Mutating an antibody Fv against NirD

The target was NirD, the small subunit of nitrite reductase from Paenibacillus: MENKTVLATDSIRYVTVGRLDDFLVRIGRTIEVEGKVIAFFRASDDRLFAVDDRNPHRKGGPLSEGIVSGHDLYDPLYDTKISLETGQVYEPDSGSVRTYPVRVEGSEVLVGLPISE

The starting Fv, with its heavy (H:) and light (L:) chains each numbered sequentially, was: VH: QVQLVQSGAEVKKPGASVKVSCKASGYTFTDGPIHWVRQAPGQGLEWMGTIEPRSGVTNYAQKFQGRVSMTRDTSTSTVYMELSSLRYEDTAVYYCARESIFWVVSGGQARLKFEFYWGQGTLVTVSS VL: QSVLTQPASVSGSPGQSITISCTGTSSDVKGFKYLSWYQQHPGKAPKLMIYEVSNRPSGVSSRFSGSKSGNTASLTISGLQAEDEADYYCFSFGGSDSLVFGGGTKLTVL

A model of the two together, with the target as the first chain:
Amino acid sequence: MENKTVLATDSIRYVTVGRLDDFLVRIGRTIEVEGKVIAFFRASDDRLFAVDDRNPHRKGGPLSEGIVSGHDLYDPLYDTKISLETGQVYEPDSGSVRTYPVRVEGSEVLVGLPISE
Amino acid sequence: QVQLVQSGAEVKKPGASVKVSCKASGYTFTDGPIHWVRQAPGQGLEWMGTIEPRSGVTNYAQKFQGRVSMTRDTSTSTVYMELSSLRYEDTAVYYCARESIFWVVSGGQARLKFEFYWGQGTLVTVSS
Amino acid sequence: QSVLTQPASVSGSPGQSITISCTGTSSDVKGFKYLSWYQQHPGKAPKLMIYEVSNRPSGVSSRFSGSKSGNTASLTISGLQAEDEADYYCFSFGGSDSLVFGGGTKLTVL
């Protein structure tokens, strides 16, 4: 019997979402994965990041139109900067976005999702 | 002001190695990737690889895999590019370039200005 | 594979307008929102002339303008002057490479 605390960090399965070559460096790509709309970003060091494609700004909107430099996302909708490592919006702005772990195995890209109840 | 100052010109024989330095100033060194780009005489710009100064992680162009090594020293705000097994074709000007991105106002709207700040270039000549 | 194709050379007389093209593949269209143009004089590092397709940085003459249509971007130089003689490169995000530059265009002012 699992409890809700275990689901938060230890109950993750990985789902293939494409090949590395499908992701442009610096340009986001939105993929719907098991009903979740997830934005993927490839940094210049070939590290992949995944966040909810839902802008933390009160007006909402996507994040997939943002541009990556380093491990940071530059959001043109509200002129904000978001850490792809933590999902936190940099000061002077505020907010956060949910992040998902991403793995690259060979040429395959996989996203970590919580196990559904 | 952002400055990237590179080491001086070098003359090397085929088969040797060269290590070019690029000292950054005028910004937080760990903010943003630094790229190495070369330009052979009369030719275009050729990307060699990228280093993330915060982590030291590198991504090399396929053409240079196995011959190029990029490192950084955060205490001196310096990146290095080392190219081994030099050939005559490696004669080129080697540039470091810092990736910069920020919001600017243009035409009454915020725009995302993505640009490179370039070092002055380092001529590497491979000659017998 | 991302390739930005530019003409090898263009020429014009002082006072004329010229246009330099930069054509990518259909897969490059998303990256063209952030396409930039660089000017390079002999022995010098490249200088940013246009960013985000059509925007001029401070200090760049209004004689330089940029546009795009589909997977083709254009740099237009009006009122051509001798100092405009240089190599011009487009840059865009593309493919799996961290940086993608066009092959360059040599502009000669006759």

All structures and binding outcomes described here were computed, and none was measured.

The first variant, H:W103I + L:Y34F, underperformed the starting design in silico, which left that design as the reference. In CDR-H3, H:Trp103 had lain across the target's Tyr74, Asp75, Pro76 and Asp79, whereas isoleucine reached only Asp79. In CDR-L1, L:Phe34 kept the tyrosine's contact with target Ile67 and added Ile27. Loss of the broad indole surface was the likelier cause, although the mutations were tested together.

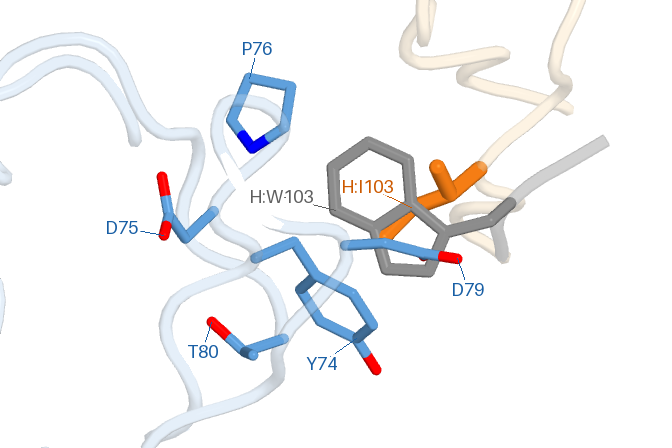
H:W103I near target Tyr74, Asp75, Pro76 and Asp79, with the old side chain in gray, the new one in orange and target residues in blue. Here and below, any dashes link polar atoms that lie close in one sampled model; the text follows the consensus of the predictions, so the two can differ.

L:F93L + L:S96D was predicted to weaken binding greatly. In CDR-L3, L:Phe93 had rested against target Arg26, Ile27 and Ile67, while L:Ser96 had grazed Asp21, Val25, Arg42 and Asp46. The variant could not be placed reliably on NirD, so its contacts were unknown. Removing an aromatic ring and bringing a carboxylate near target aspartates were both plausible penalties.

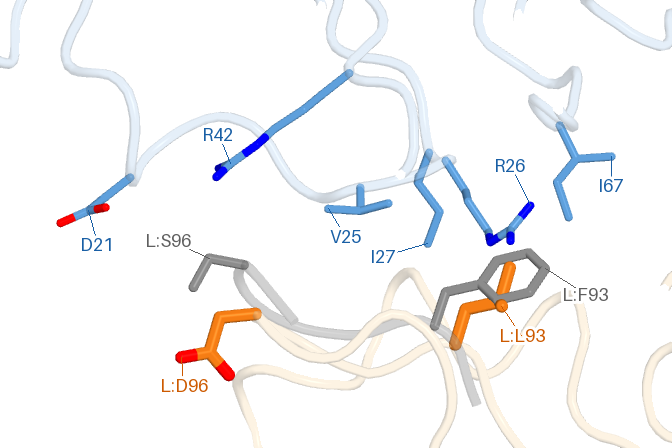
L:F93L + L:S96D with target Asp21, Arg26, Ile27, Arg42 and Ile67.

For L:Y34N + L:G94Y, predicted affinity was lower than for the reference. L:Asn34 still touched target Ile67, and L:Tyr94 found no lasting partner where glycine had brushed Leu24. Contacts even appeared elsewhere, including a salt bridge from L:Lys33 to target Glu65, so the modelled interface did not explain the decline.

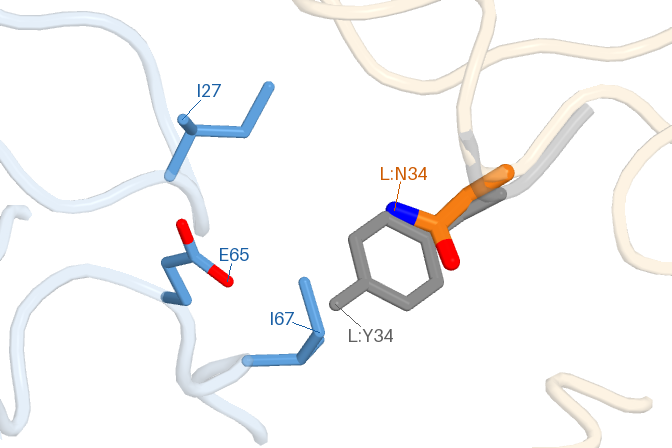
L:Y34N beside target Ile27, Glu65 and Ile67.

H:I101V + L:D97N outperformed the starting design in silico and became the reference. H:Ile101 had contacted target Ile67, Ser69 and Tyr74, of which the shorter valine kept only Tyr74. Nearby, however, H:Trp103 gained target Thr80 and H:Leu112 gained Pro76. L:Asn97 skimmed target Val25 just as the aspartate had. Either a resettling of CDR-H3 or the removal of a negative charge might have supplied the benefit.

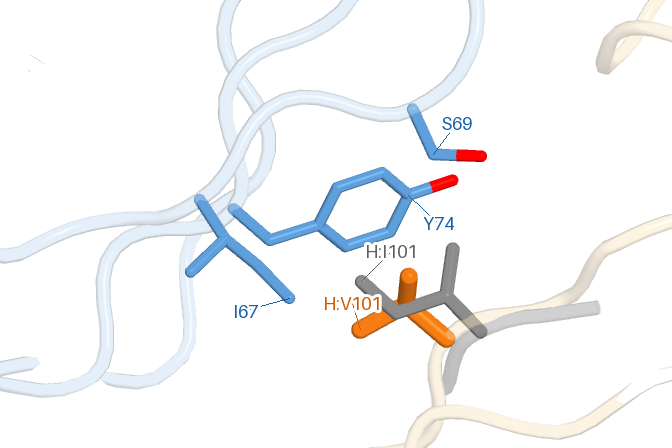
H:I101V facing target Ile67, Ser69 and Tyr74.

Adding H:V105R + L:K30R had a positive predicted effect, and both mutations were carried into the new reference. H:Val105 had made no persistent contact, but arginine just reached target Asp79, suggesting a favorable attraction between opposite charges. L:Arg30 lay against target Leu24 as the lysine had, while H:Asn59 lost its packing with Asp45. The gain could not be assigned to either arginine alone.

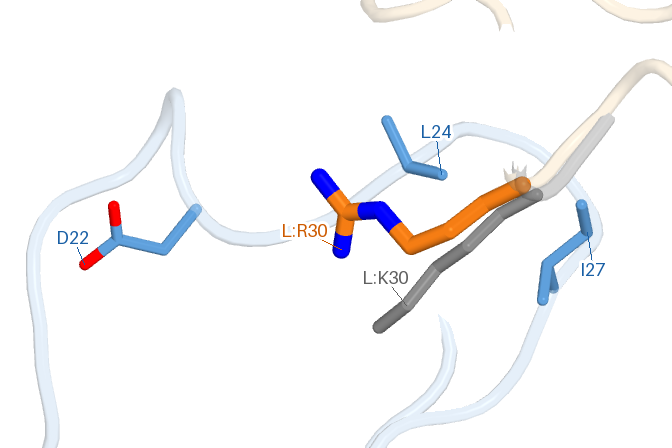
L:K30R near target Asp22, Leu24 and Ile27.

H:A110V left predicted affinity essentially unchanged and was not retained. H:Ala110 had been in marginal contact with target Pro76 and Asp79. Valine sat more firmly against the proline, and H:Asn59 regained target Asp45, but this extra packing apparently counted for little.

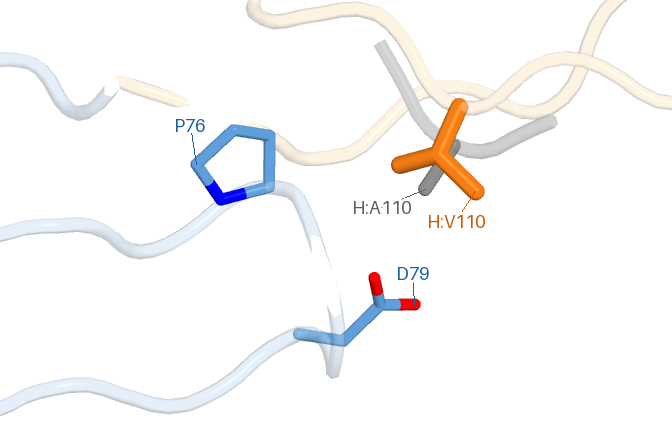
H:A110V beside target Pro76 and Asp79.

The combination H:A110V + L:S96N was level with the reference by the score and was set aside. This time H:Val110 leaned on target Asp79. Where L:Ser96 had only skirted target Val25 and Arg42, asparagine contacted Asp21 and hydrogen-bonded to Arg42. Polar groups must shed water to pair with each other, a cost that may have offset the new bond.

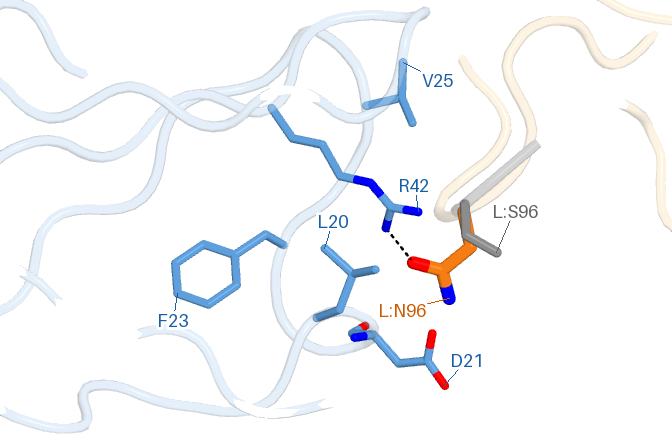
L:S96N among target Asp21, Val25 and Arg42.

The predicted effect of L:G94T was neutral, and the reference stood. L:Gly94 had lightly touched target Val25, while threonine made no sustained contact; L:Asn97 meanwhile met target Ser44. The position seemed to accept a small side chain without putting it to use.

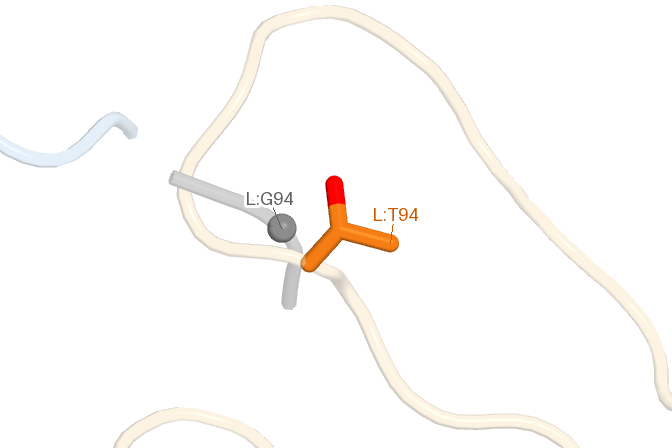
L:G94T, with no target residue close enough to be drawn.

H:V101M + L:G95Y was far inferior by the score and was discarded. Methionine extended the valine's contact with target Tyr74 to Ile67 and Ser69, and added a backbone hydrogen bond to Tyr74. L:Tyr95 exchanged the glycine's main-chain hydrogen bond with target Val25 for contact with Leu24. Hydrogen bonds from H:Asn59 to target Ser44 and from H:Trp103 to Asp75 also disappeared. A bulky residue may have distorted the close approach of CDR-L3, though this variant alone could not apportion the loss.

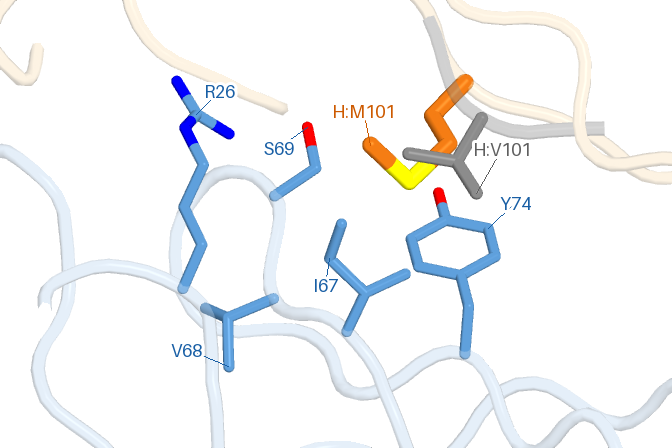
H:V101M with target Arg26, Ile67, Ser69 and Tyr74.

On its own, H:W103L lowered predicted affinity. In the reference, the tryptophan covered target Tyr74, Asp79, Thr80 and Lys81 and hydrogen-bonded to the backbone of Asp75. Leucine touched only Pro76 and Asp79. Together with the earlier isoleucine variant, this suggested that a smaller aliphatic side chain could not replace the indole, and tryptophan was kept.

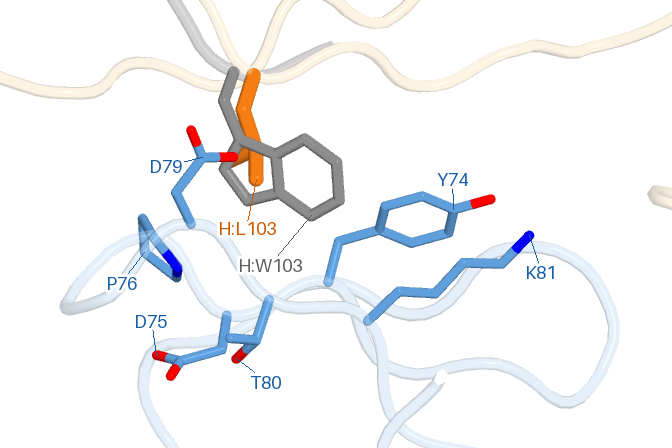
H:W103L against target Tyr74, Asp75, Pro76, Asp79, Thr80 and Lys81.

H:E52H performed about as well as the reference in silico and was not adopted. In CDR-H2, H:Glu52 had sat against target Asp45. Histidine contacted both Ser44 and Asp45, forming hydrogen bonds to the serine and to the aspartate's backbone. Replacing an acid next to another acid looked chemically favorable, so the contacts did not account for the lack of gain.

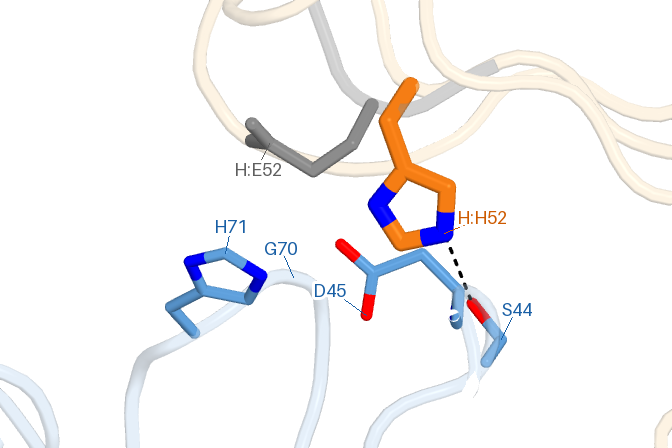
H:E52H near target Ser44, Asp45, Gly70 and His71.

H:T50N + H:S55R was predicted neither to strengthen nor to weaken binding, so the reference remained. H:Asn50 turned the threonine's faint contact with target Ser44 into hydrogen bonding with its backbone and side chain. H:Ser55 had grazed target Asp45, and arginine merely grazed His71 and Glu85 instead. Once again, added polar contacts from CDR-H2 brought no evident return.

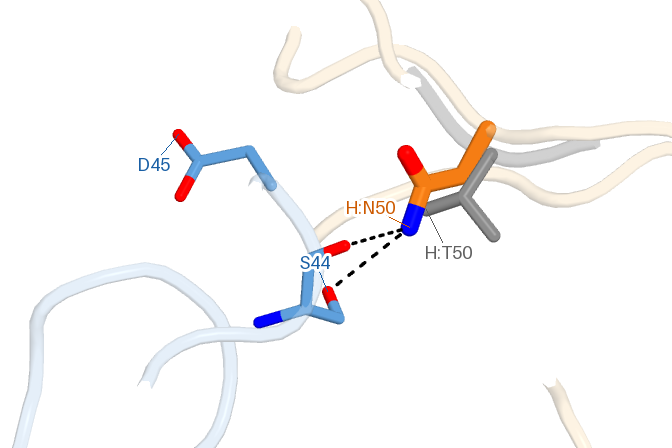
H:T50N beside target Ser44 and Asp45.

With H:L112I, predicted affinity stayed about the same, and leucine was retained. Both isomers nestled against target Ile67, Tyr74 and Pro76, and in the variant H:Val101 also reached Ile67. This nonpolar patch appeared indifferent to where the side chain branched.

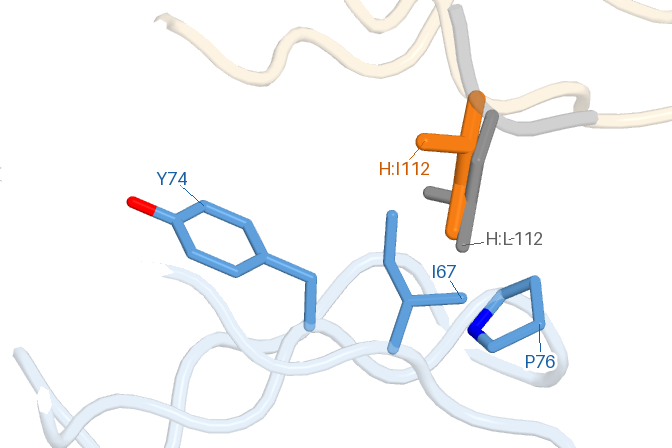
H:L112I facing target Ile67, Tyr74 and Pro76.

H:V101F + L:Y34V underperformed the reference in silico by a wide margin. H:Phe101 spread from target Tyr74 onto Ile67 and Ser69, but L:Val34 scarcely reached Ile27, where tyrosine had engaged both Ile27 and Ile67. H:Phe114 also lost target Arg26, and H:Leu112 lost Pro76. The rigid new ring may have displaced its neighbors, the small valine may have left a gap, or both.

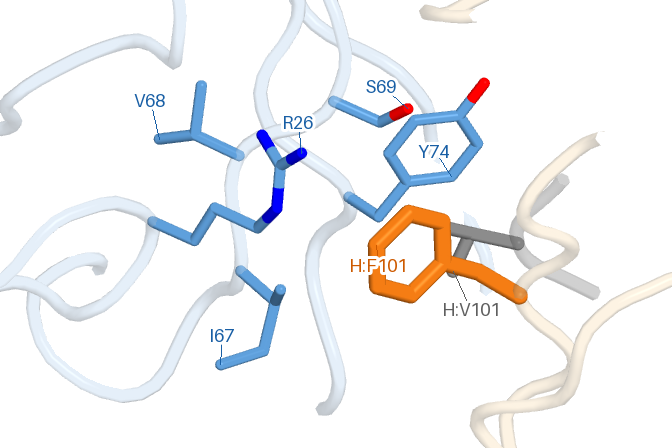
H:V101F with target Arg26, Ile67, Ser69 and Tyr74.

L:Y34H + L:S98G had no appreciable predicted effect and was not carried forward. L:His34 held on to target Ile67 but gave up Ile27. L:Gly98 preserved the serine's hydrogen bond to target Arg26, which came from the binder's backbone and needed no side chain. The bond between L:Gly95 and target Val25 was lost without evident net cost.

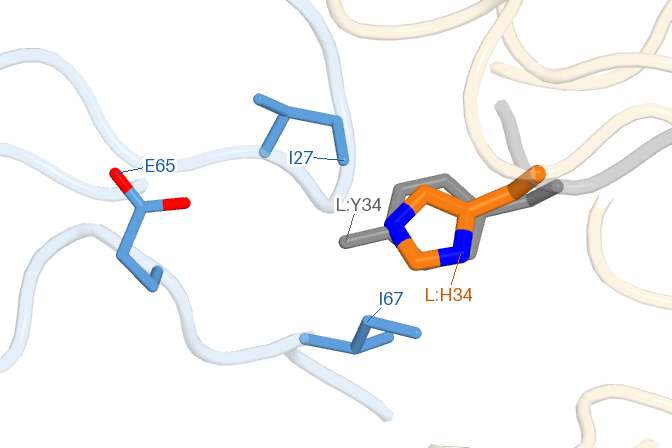
L:Y34H beside target Ile27, Glu65 and Ile67.

H:V101M alone was predicted to strengthen binding, and this variant became the reference. Whereas valine met only target Tyr74, methionine spanned Ile67, Ser69 and Tyr74 and made a backbone hydrogen bond to the tyrosine. CDR-H2 gained contacts with target Ser44, Asp45 and His71, although H:Trp103 lost its bond to Asp75 and its packing with Thr80. Isoleucine and phenylalanine had reached the same residues as methionine, so a flexible, unbranched shape probably mattered as well as reach. The result also pointed to L:G95Y as the damaging mutation in the earlier pair.

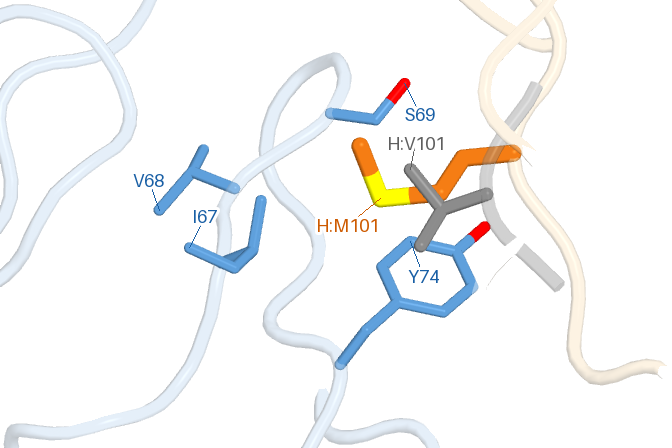
H:V101M facing target Ile67, Val68, Ser69 and Tyr74.

L:G31S was inferior to this reference by the score and was rejected. Glycine and serine both made only glancing contact with target Ile27, so the contacts offered no explanation. CDR-L1 may have favored a backbone conformation more accessible to glycine.

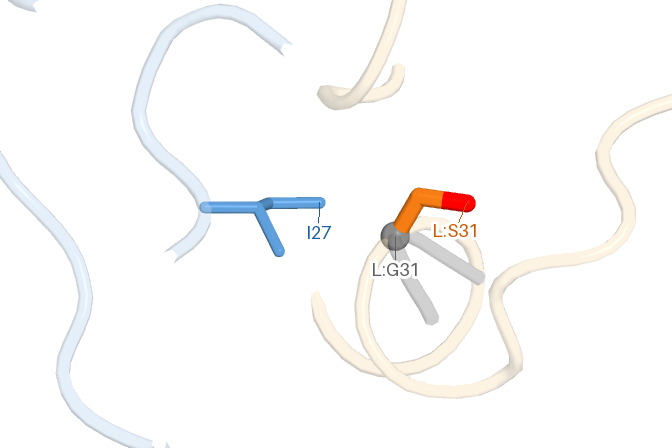
L:G31S near target Ile27.

The best design overall carried H:I101M + H:V105R + L:K30R + L:D97N and far outperformed the starting Fv in silico. Its sequence was: VH: QVQLVQSGAEVKKPGASVKVSCKASGYTFTDGPIHWVRQAPGQGLEWMGTIEPRSGVTNYAQKFQGRVSMTRDTSTSTVYMELSSLRYEDTAVYYCARESMFWVRSGGQARLKFEFYWGQGTLVTVSS VL: QSVLTQPASVSGSPGQSITISCTGTSSDVRGFKYLSWYQQHPGKAPKLMIYEVSNRPSGVSSRFSGSKSGNTASLTISGLQAEDEADYYCFSFGGSNSLVFGGGTKLTVL

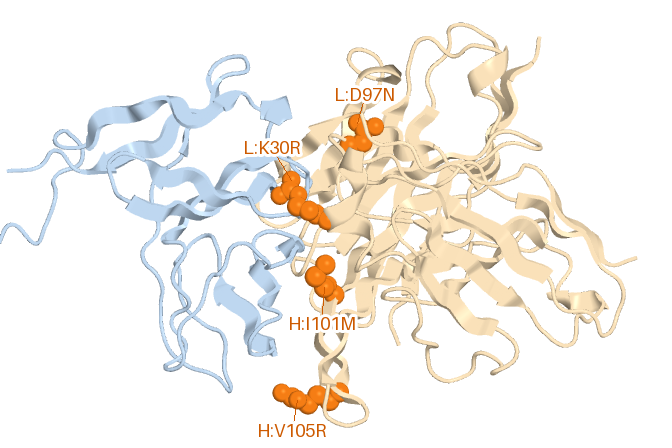
The final complex, with NirD in pale blue, the Fv in pale orange and the side chains that differ from the start as orange spheres.

In the confidently modelled final interface, CDR-H3 covered the target surface around Ile67, Tyr74 and Pro76. Here the predictions most clearly favored a flexible methionine at H:101 and a broad tryptophan at H:103, with either leucine or isoleucine at H:112. Around target Arg26 and Ile27, the design kept the aromatic rings of L:Phe93 and H:Phe114 and a salt bridge from H:Glu99, although none was tested alone. Basic residues met the target's acids, H:Arg105 pairing with Asp79 and H:Arg54 with Glu85, while L:Arg30 lay along Ile27 and bonded to the backbone of Gly28.

The predictions also favored glycine at L:31 and L:95 and, less certainly, a ring at L:34 against target Ile67. They disfavored smaller aliphatic residues at H:103, bulk at L:95, and the paired mutations that placed leucine at L:93 with aspartate at L:96, or phenylalanine at H:101 with valine at L:34. Extra hydrogen bonds around target Arg42, Ser44 and Asp45 brought no predicted advantage, whereas a well-fitted hydrophobic side chain over Ile67 and Tyr74 did.